Designing a minibinder against a Bacteroidota/Chlorobiota outer membrane beta-barrel domain protein

The chemical problem at this site was how to grip a mostly greasy surface. Aromatic and aliphatic side chains from the target's strands, loops and helix offer plenty to bury but few polar groups to hold a partner in register. The starting binder had 70 residues and met this surface with two helices.

Target sequence: MRKFLLMIAFLSVLAGTSQAQIAKLTGVGGGVGLGVFKGNTPEEFGYSAQASFDFKLWFSGKYYFRGAAFYTRKFSILLPEDRFGRNYPFVQGFSLKFMGEQLVTTHISIEGGGGLAILNDRSFPETDVWSLGSGISFHTVFYFFDKTIESKGLSVHTGVEWNIGFFKTIPEVNTVMAQLHYTF

Starting binder: GEEEEEEIKFFLKFLYLWLSVIQFFFVQELIYYINKDDDDDDNKRKIKDFINSIKLLSSLKIIVVKMINQ

Backbone model:
Amino acid sequence: MRKFLLMIAFLSVLAGTSQAQIAKLTGVGGGVGLGVFKGNTPEEFGYSAQASFDFKLWFSGKYYFRGAAFYTRKFSILLPEDRFGRNYPFVQGFSLKFMGEQLVTTHISIEGGGGLAILNDRSFPETDVWSLGSGISFHTVFYFFDKTIESKGLSVHTGVEWNIGFFKTIPEVNTVMAQLHYTF
Amino acid sequence: GEEEEEEIKFFLKFLYLWLSVIQFFFVQELIYYINKDDDDDDNKRKIKDFINSIKLLSSLKIIVVKMINQ
């Protein structure tokens, strides 16, 4: 009973911030990368894809939240396939990270942050588990516009993504990624 | 189960830490704007928004602590 009421209270406070528009969707992006993942399988090399959504804090120009969905999978096209019909291992998940940005030049910044993640370990046949955890990101950002003059436009984010689940098979994904972002 | 309950409690402790880190950065921004010595209306509004956001984070942290101790 008390856990249910407390969860409702927590969700109500979060919903209130959304209604007040303290955090507004201000950007979307997606990209691809290379990296390693592990879980119920030893470390494997693969490719990654990510979609991300930025929520700008109205009162801060340098902090934002980034929600992302990511997917990292063993190379199958570039390597001989398993002759016994094995599924290709992958790890996927979602993250919500608190991000900060520091402008370096008129067209370049650095961004980094960390937060919460949930990872789905499908790295081994018959493995399908979800693990709550954490992650960090660090990128160099290249704007196609003068950031000191304009606030909207395209950018390229390149850097590292790291996410880990704390429980069960302890899945982990570590990638170098390039993403194309659009800020509204 | 008992194992799932301990995992949830551990994650709630991590959530508390995460909220505290966010709050730390908001406090640093608040200190910057207070010490800016600028009587601009936009500066005063930013101070108010940071204070309200810090209060919101404190309320969330209290709820999380109550969830952990349940």
């Amino acid at each position: 009973m008390r856990k249910f009421l407390l969860m409702i209270a927590f969700l109500s406070v979060l919903a209130g911030t959304s209604q007040a528009q303290i955090a507004k969707l201000t950007g979307v992006g997606g990209g691809v990368g290379l990296g390693v993942f592990k879980g119920n399988t030893p470390e494997e090399f693969g490719y990654s894809a990510q979609a991300s959504f930025d929520f700008k804090l109205w009162f801060s120009g340098k902090y934002y939240f980034r929600g992302a969905a990511f997917y990292t999978r063993k190379f199958s096209i570039l390597l001989p396939e398993d002759r016994f019909g094995r599924n290709y291992p992958f790890v996927q998940g979602f993250s919500l990270k608190f991000m900060g940005e520091q402008l370096v030049t008129t067209h370049i910044s650095i961004e980094g942050g960390g937060g919460l993640a949930i990872l789905n370990d499908r790295s081994f046949p018959e493995t399908d588990v979800w693990s709550l955890g954490s992650g960090i990101s660090f990128h160099t950002v290249f704007y196609f516009f003068d950031k000191t003059i304009e606030s909207k436009g395209l950018s390229v984010h390149t850097g590292v993504e790291w996410n880990i689940g704390f429980f069960k098979t302890i899945p982990e994904v570590n990638t170098v990624m390039a993403q194309l972002h659009y800020t509204f | 189960g008992e194992e799932e309950e301990e995992e949830i409690k551990f994650f709630l402790k991590f959530l508390y830490l995460w909220l505290s880190v966010i709050q730390f950065f908001f406090v640093q921004e608040l200190i910057y704007y207070i010490n800016k010595d600028d009587d601009d209306d936009d500066n005063k509004r930013k101070i108010k928004d940071f204070i309200n956001s810090i209060k919101l984070l404190s309320s969330l942290k209290i709820i999380v602590v109550k969830m952990i101790n349940q």

Nothing here was made or tested in a lab, so structures and binding effects alike are predictions. In each round, a script made one or more swaps in the working design, meaning the best binder up to that point.

Round 1. D49G and F50Y changed the binder's second helix, where Asp49 lay against the target's Trp58 and Phe59, and Phe50 against Phe59. With the starting binder as the baseline, the pair raised predicted affinity and was carried forward. Gly49 only grazed Phe59, while Tyr50 reached both Phe59 and Ser60. Farther off, binder Trp18 exchanged a hydrogen bond to the target's Gly114 backbone for bonds to the Gly115 backbone and Ser134. Removing a charge beside aromatic rings may have helped, as may the added hydroxyl, but neither swap was tried alone.

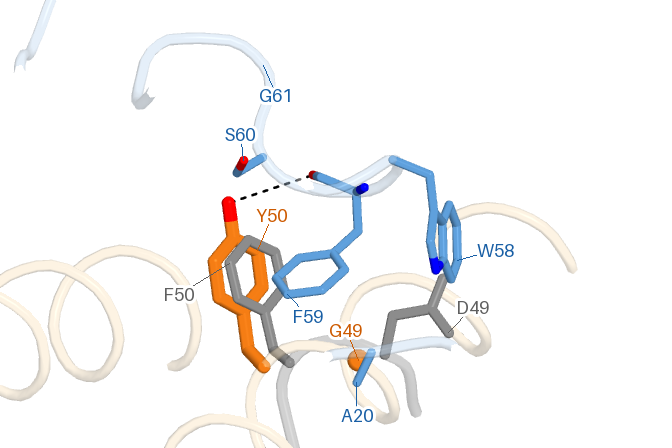
D49G and F50Y near target Trp58, Phe59 and Ser60, with old side chains gray, new ones orange and target residues blue. Only one of the repeated predictions is pictured each time, with dashes for its possible hydrogen bonds; some don't hold up in repeat predictions, and the text doesn't count them.

Round 2. E7V replaced a first-helix glutamate that touched target Phe167 and formed a salt bridge with Lys168, while Y50M replaced the ring against target Phe59 and Ser60. Here's what they did to this binder: they left predicted affinity about unchanged, and were not kept. Val7 and Met50 retained only the phenylalanine contacts, and binder Trp18 lost its new hydrogen bonds but gained packing on target Phe65 and Leu96. Hydrophobic contact may have offset the polar losses.

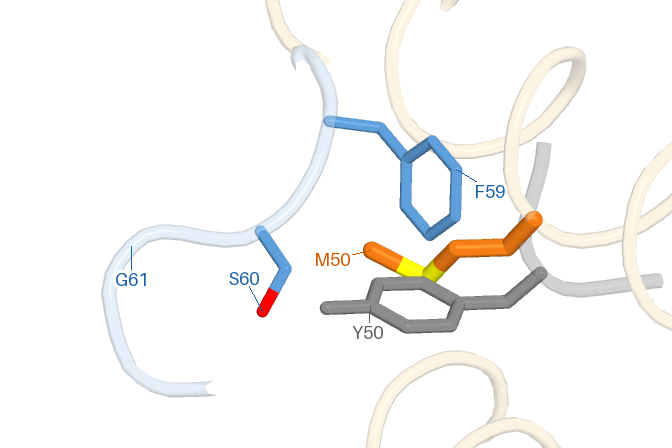
Y50M beside target Phe59, Ser60 and Gly61.

Round 3. E3K, F25Y and E29H came together. Binder Glu3 had no steady contact, Phe25 rested on target Tyr63 and Phe98, and Glu29 paired with target Lys62 while touching Tyr63. When it came to this trio, predicted binding got far worse, and it was dropped. No reliable bound arrangement emerged, leaving no contacts to interpret. Losing the salt bridge or pushing a hydroxyl into an aromatic cluster could each have been costly.

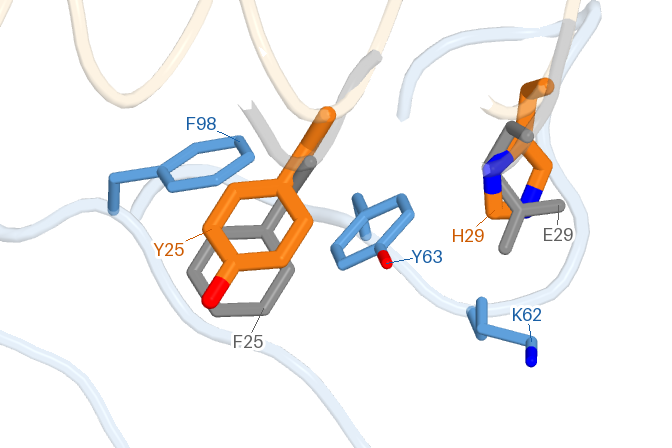
F25Y and E29H with target Lys62, Tyr63 and Phe98.

Round 4. E3W replaced that same unengaged glutamate in the binder's N-terminal loop. Against the working design, the swap raised predicted affinity and was adopted. Trp3 settled on target Ile118, Trp130 and Leu132 and hydrogen bonded to the Trp130 backbone. Next door, binder Glu2 gained a backbone hydrogen bond to target Lys168. Tryptophan combines a broad nonpolar face with a hydrogen bond donor, which probably suited these strands and helped fasten a loose end.

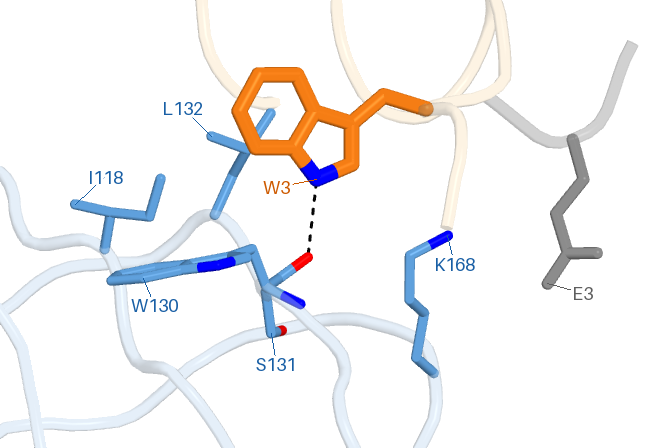
E3W near target Ile118, Trp130, Leu132 and Lys168, with the old binder laid onto the new pose.

Round 5. E5K, E29F and Y50L replaced binder Glu5, which just brushed target Lys3; Glu29, which met target Lys62 and Tyr63; and Tyr50, which touched target Phe59 and hydrogen bonded to Ser60. Here's what the three did: they sharply lowered predicted affinity, and were discarded. Again the binder had no dependable placement. Both this round and round 3 removed Glu29, which made its salt bridge a suspect, although each changed two other residues too.

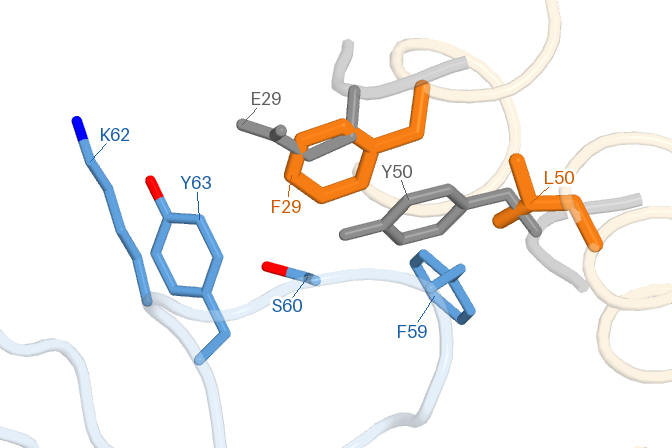
E29F and Y50L with target Phe59, Ser60, Lys62 and Tyr63.

Round 6. N52M replaced a second-helix asparagine that had no lasting contact with the target. As for predicted binding, it stayed about where it was, so Asn52 remained. Met52 reached target Ile22 and Trp58, and binder Ser53 picked up target Phe59, while binder Ile63 lost target Val13. A flexible side chain at the rim may have buried too little to matter.

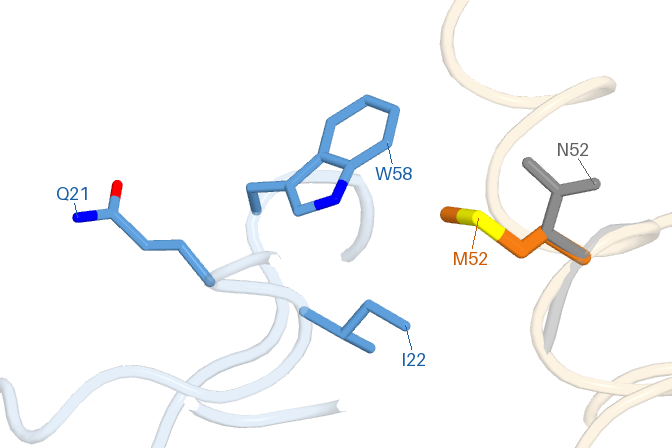
N52M near target Gln21, Ile22 and Trp58.

Round 7. K66E reversed a charge late in the binder's second helix, where Lys66 scarcely touched target Leu6. Relative to the working design, it kept predicted affinity near baseline and was set aside. Glu66 lay against Leu6, and binder Ile63 gained target Ala9. An acid might seem to suit the target's basic N-terminus, but no salt bridge formed.

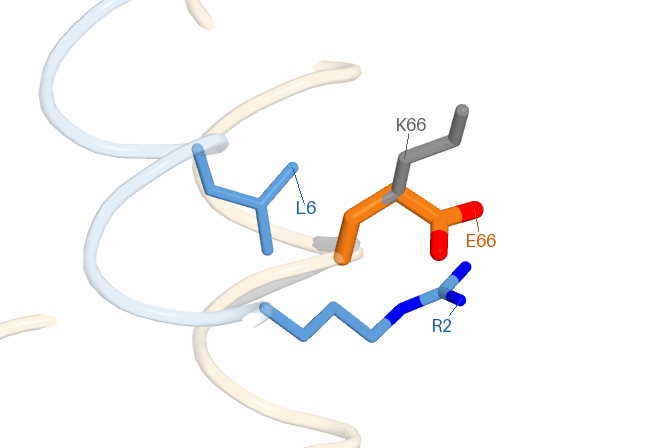
K66E with target Arg2 and Leu6.

Round 8. D40S, V64T and K66E were combined. Binder Asp40 sat in the loop between the helices without a steady contact, Val64 touched target Phe10, and Lys66 grazed target Leu6. Here's what the combination did: it raised predicted affinity and became the working design. Ser40 remained unengaged, Thr64 made only a glancing contact with Phe10, and Glu66 rested on Leu6. Binder Ile63 gained target Leu6 and Ala9 but lost Val13. Since K66E alone had been neutral, the gain apparently needed at least one of the other swaps, though the contacts did not explain how.

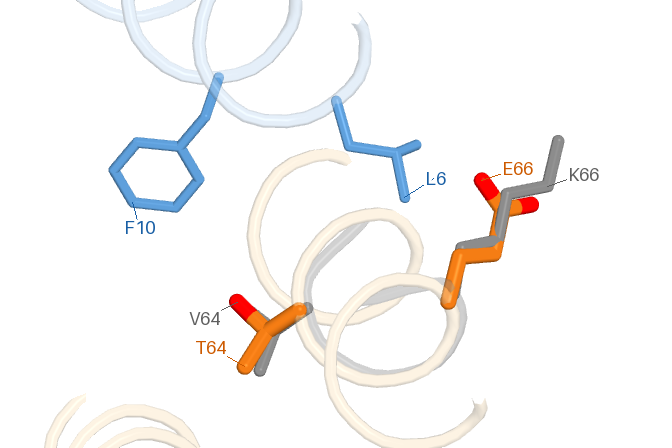
V64T and K66E beside target Leu6 and Phe10.

Round 9. E2D and E7F changed the two binder residues that held target Lys168, Glu2 through a backbone hydrogen bond and Glu7, which also touched Phe167, through a salt bridge. With this pair, predicted binding got much worse, and both glutamates stayed. Asp2 lost steady contact, Phe7 touched only Phe167, and binder Trp3 came away from target Trp130 and Leu132. Letting go of Lys168 probably loosened the whole N-terminal segment.

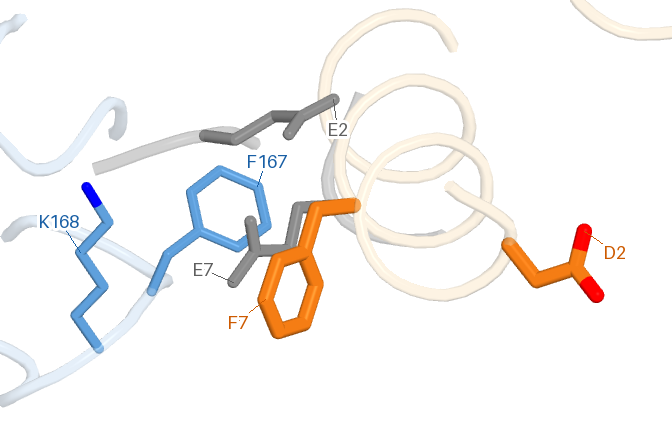
E2D and E7F with target Phe167 and Lys168.

Round 10. I51T and N52M altered two second-helix residues, neither in regular contact with the target. Compared with the working design, they held predicted affinity near baseline and were not retained. Thr51 found no partner, and Met52 touched target Ile22. Binder Lys46 gained a hydrogen bond to the target's Phe59 backbone while binder Gln70 lost one to target Arg2, possibly an even trade.

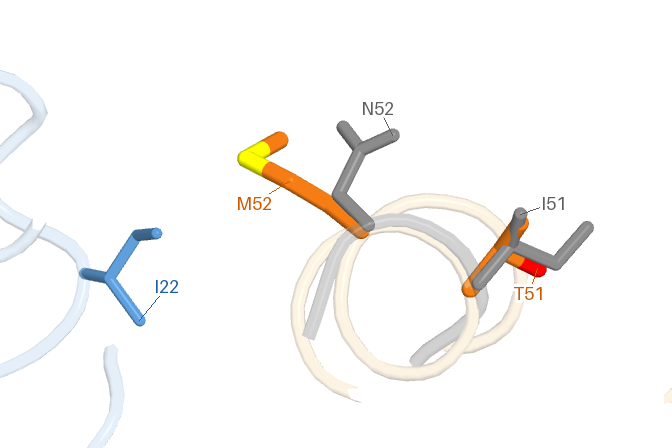
I51T and N52M near target Ile22.

Round 11. E7S, by itself, replaced the binder glutamate that contacted target Phe167 and Lys168. Here's what it did: it greatly lowered predicted affinity, and was rejected. Ser7 still touched Phe167, but the salt bridge disappeared, along with binder Glu2's bond to Lys168 and binder Trp3's hold on target Trp130. Glu7 thus seemed to brace the N-terminal anchor. That would also fit the tolerance of valine in round 2, before Trp3 was there to be dislodged.

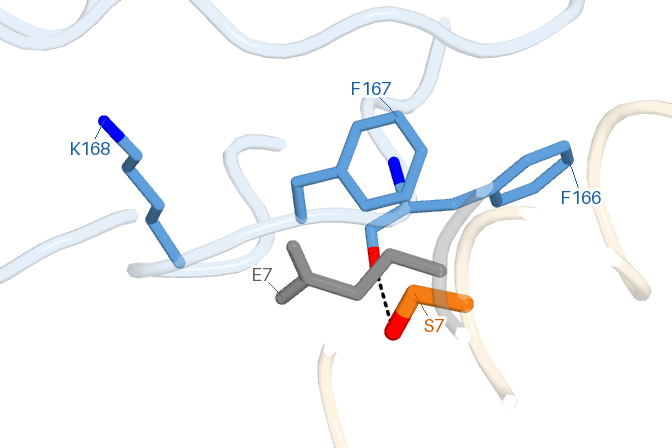
E7S beside target Phe166, Phe167 and Lys168.

Round 12. D37G and S59Q changed a binder loop residue and a second-helix residue, both without persistent target contacts. When it came to these two, predicted binding stayed roughly level, and neither was carried forward. The new residues made no steady contacts either, and binder Ile63 lost target Leu6. Both positions probably lay too far from the interface to count.

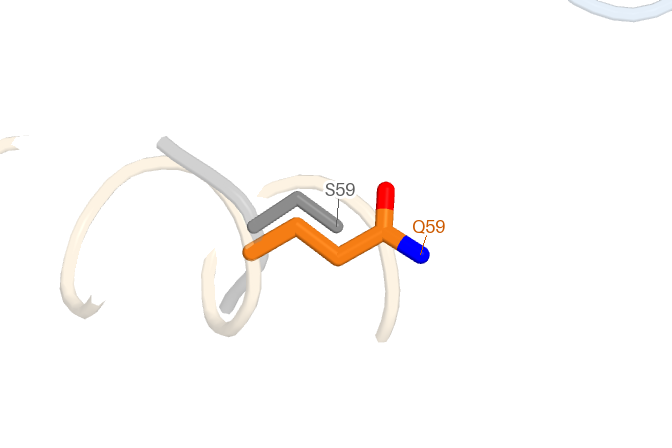
S59Q, with no target residue close enough to be drawn.

Round 13. L60I replaced a second-helix leucine nestled against Phe10, Val13 and Leu14 of the target's helix. Taking the working design as the baseline, it left predicted affinity about the same, and Leu60 stayed. Yet Ile60 made no steady contact, and binder Leu15, Leu56 and Ile63 each lost a contact with that helix. These losses did not explain the result, though they suggested that exact packing there was not critical.

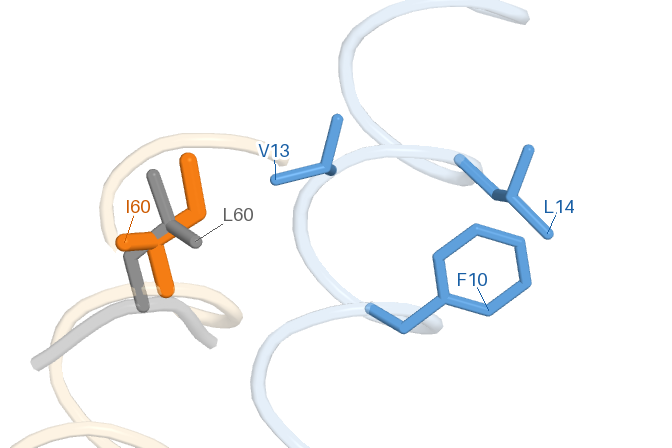
L60I with target Phe10, Val13 and Leu14.

Round 14. N52M returned alone, now on the round 8 design, where binder Asn52 still had no steady partner. Here's what it did this time: it kept predicted affinity essentially unchanged, and was left out. Met52 touched target Ile22 and nothing else shifted. As in rounds 6 and 10, this peripheral contact seemed to add little.

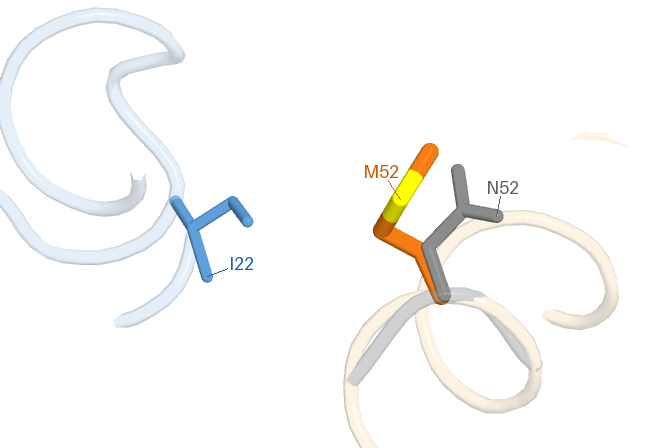
N52M next to target Ile22.

Round 15. E7K reversed the charge of binder Glu7, the partner of target Phe167 and Lys168. With this swap, predicted binding got worse, so the working design stood. Lys7 kept Phe167, but the salt bridge, binder Glu2's bond to Lys168 and binder Trp3's contacts with target Trp130 were lost. The drop was smaller than with serine, so the lost anchor was a likelier cause than charge repulsion. New contacts from binder Ile8 to target Phe167, and from binder Phe11 to Phe166 and Phe167, may have cushioned it.

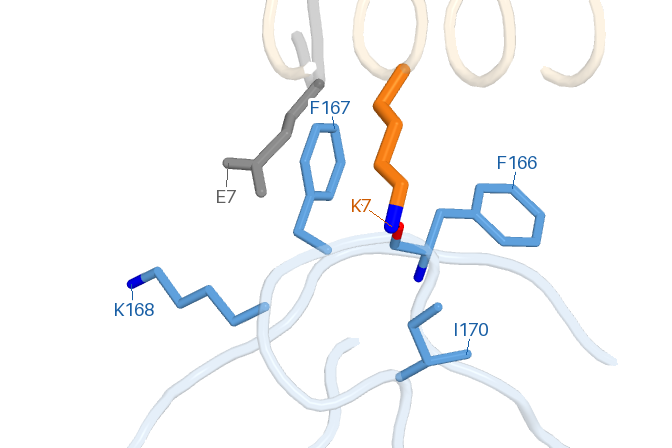
E7K with target Phe166, Phe167, Lys168 and Ile170.

The best design overall was the one from round 8, carrying E3W, D40S, D49G, F50Y, V64T and K66E. It was predicted to bind far better than the starting binder, with a confidently modelled interface.

Final binder: GEWEEEEIKFFLKFLYLWLSVIQFFFVQELIYYINKDDDSDDNKRKIKGYINSIKLLSSLKIITVEMINQ

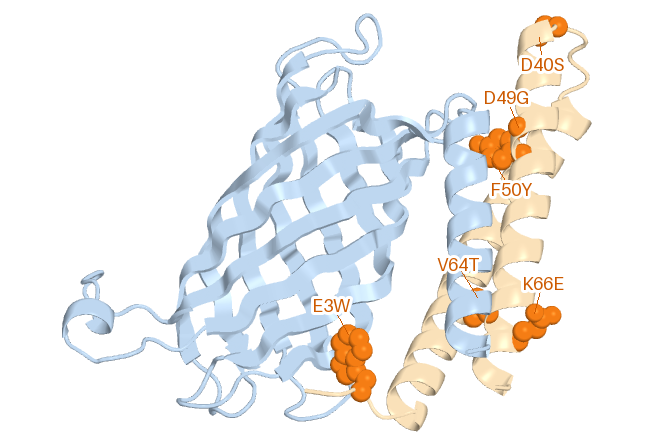
The whole final complex, with the target pale blue, the binder pale orange and side chains that differ from the start as orange spheres.

So what did this target want from a binder? The predictions favored a broad hydrophobic face with a few polar fasteners. The clearest were a tryptophan at binder position 3, against target Trp130 and Leu132, and a glutamate at position 7, paired with target Lys168. Binder Phe10, Phe11, Phe14, Trp18, Ile22, Phe25 and Phe26 covered the target's strands and nearby loops, although only Phe25 was ever varied, and never alone. Glu29 opposite target Lys62 looked worth keeping, as did Gly49 with Tyr50 beside target Phe59, on evidence from combined swaps only. Nonpolar binder residues at 56, 60, 63 and 67 lined the target's helix, with some latitude at 60, while Ser40, Thr64 and Glu66 were favored only as a set. The predictions argued against removing the acid at position 7 once Trp3 was present, and against counting on extra rim contacts, such as methionine at 52, to improve binding.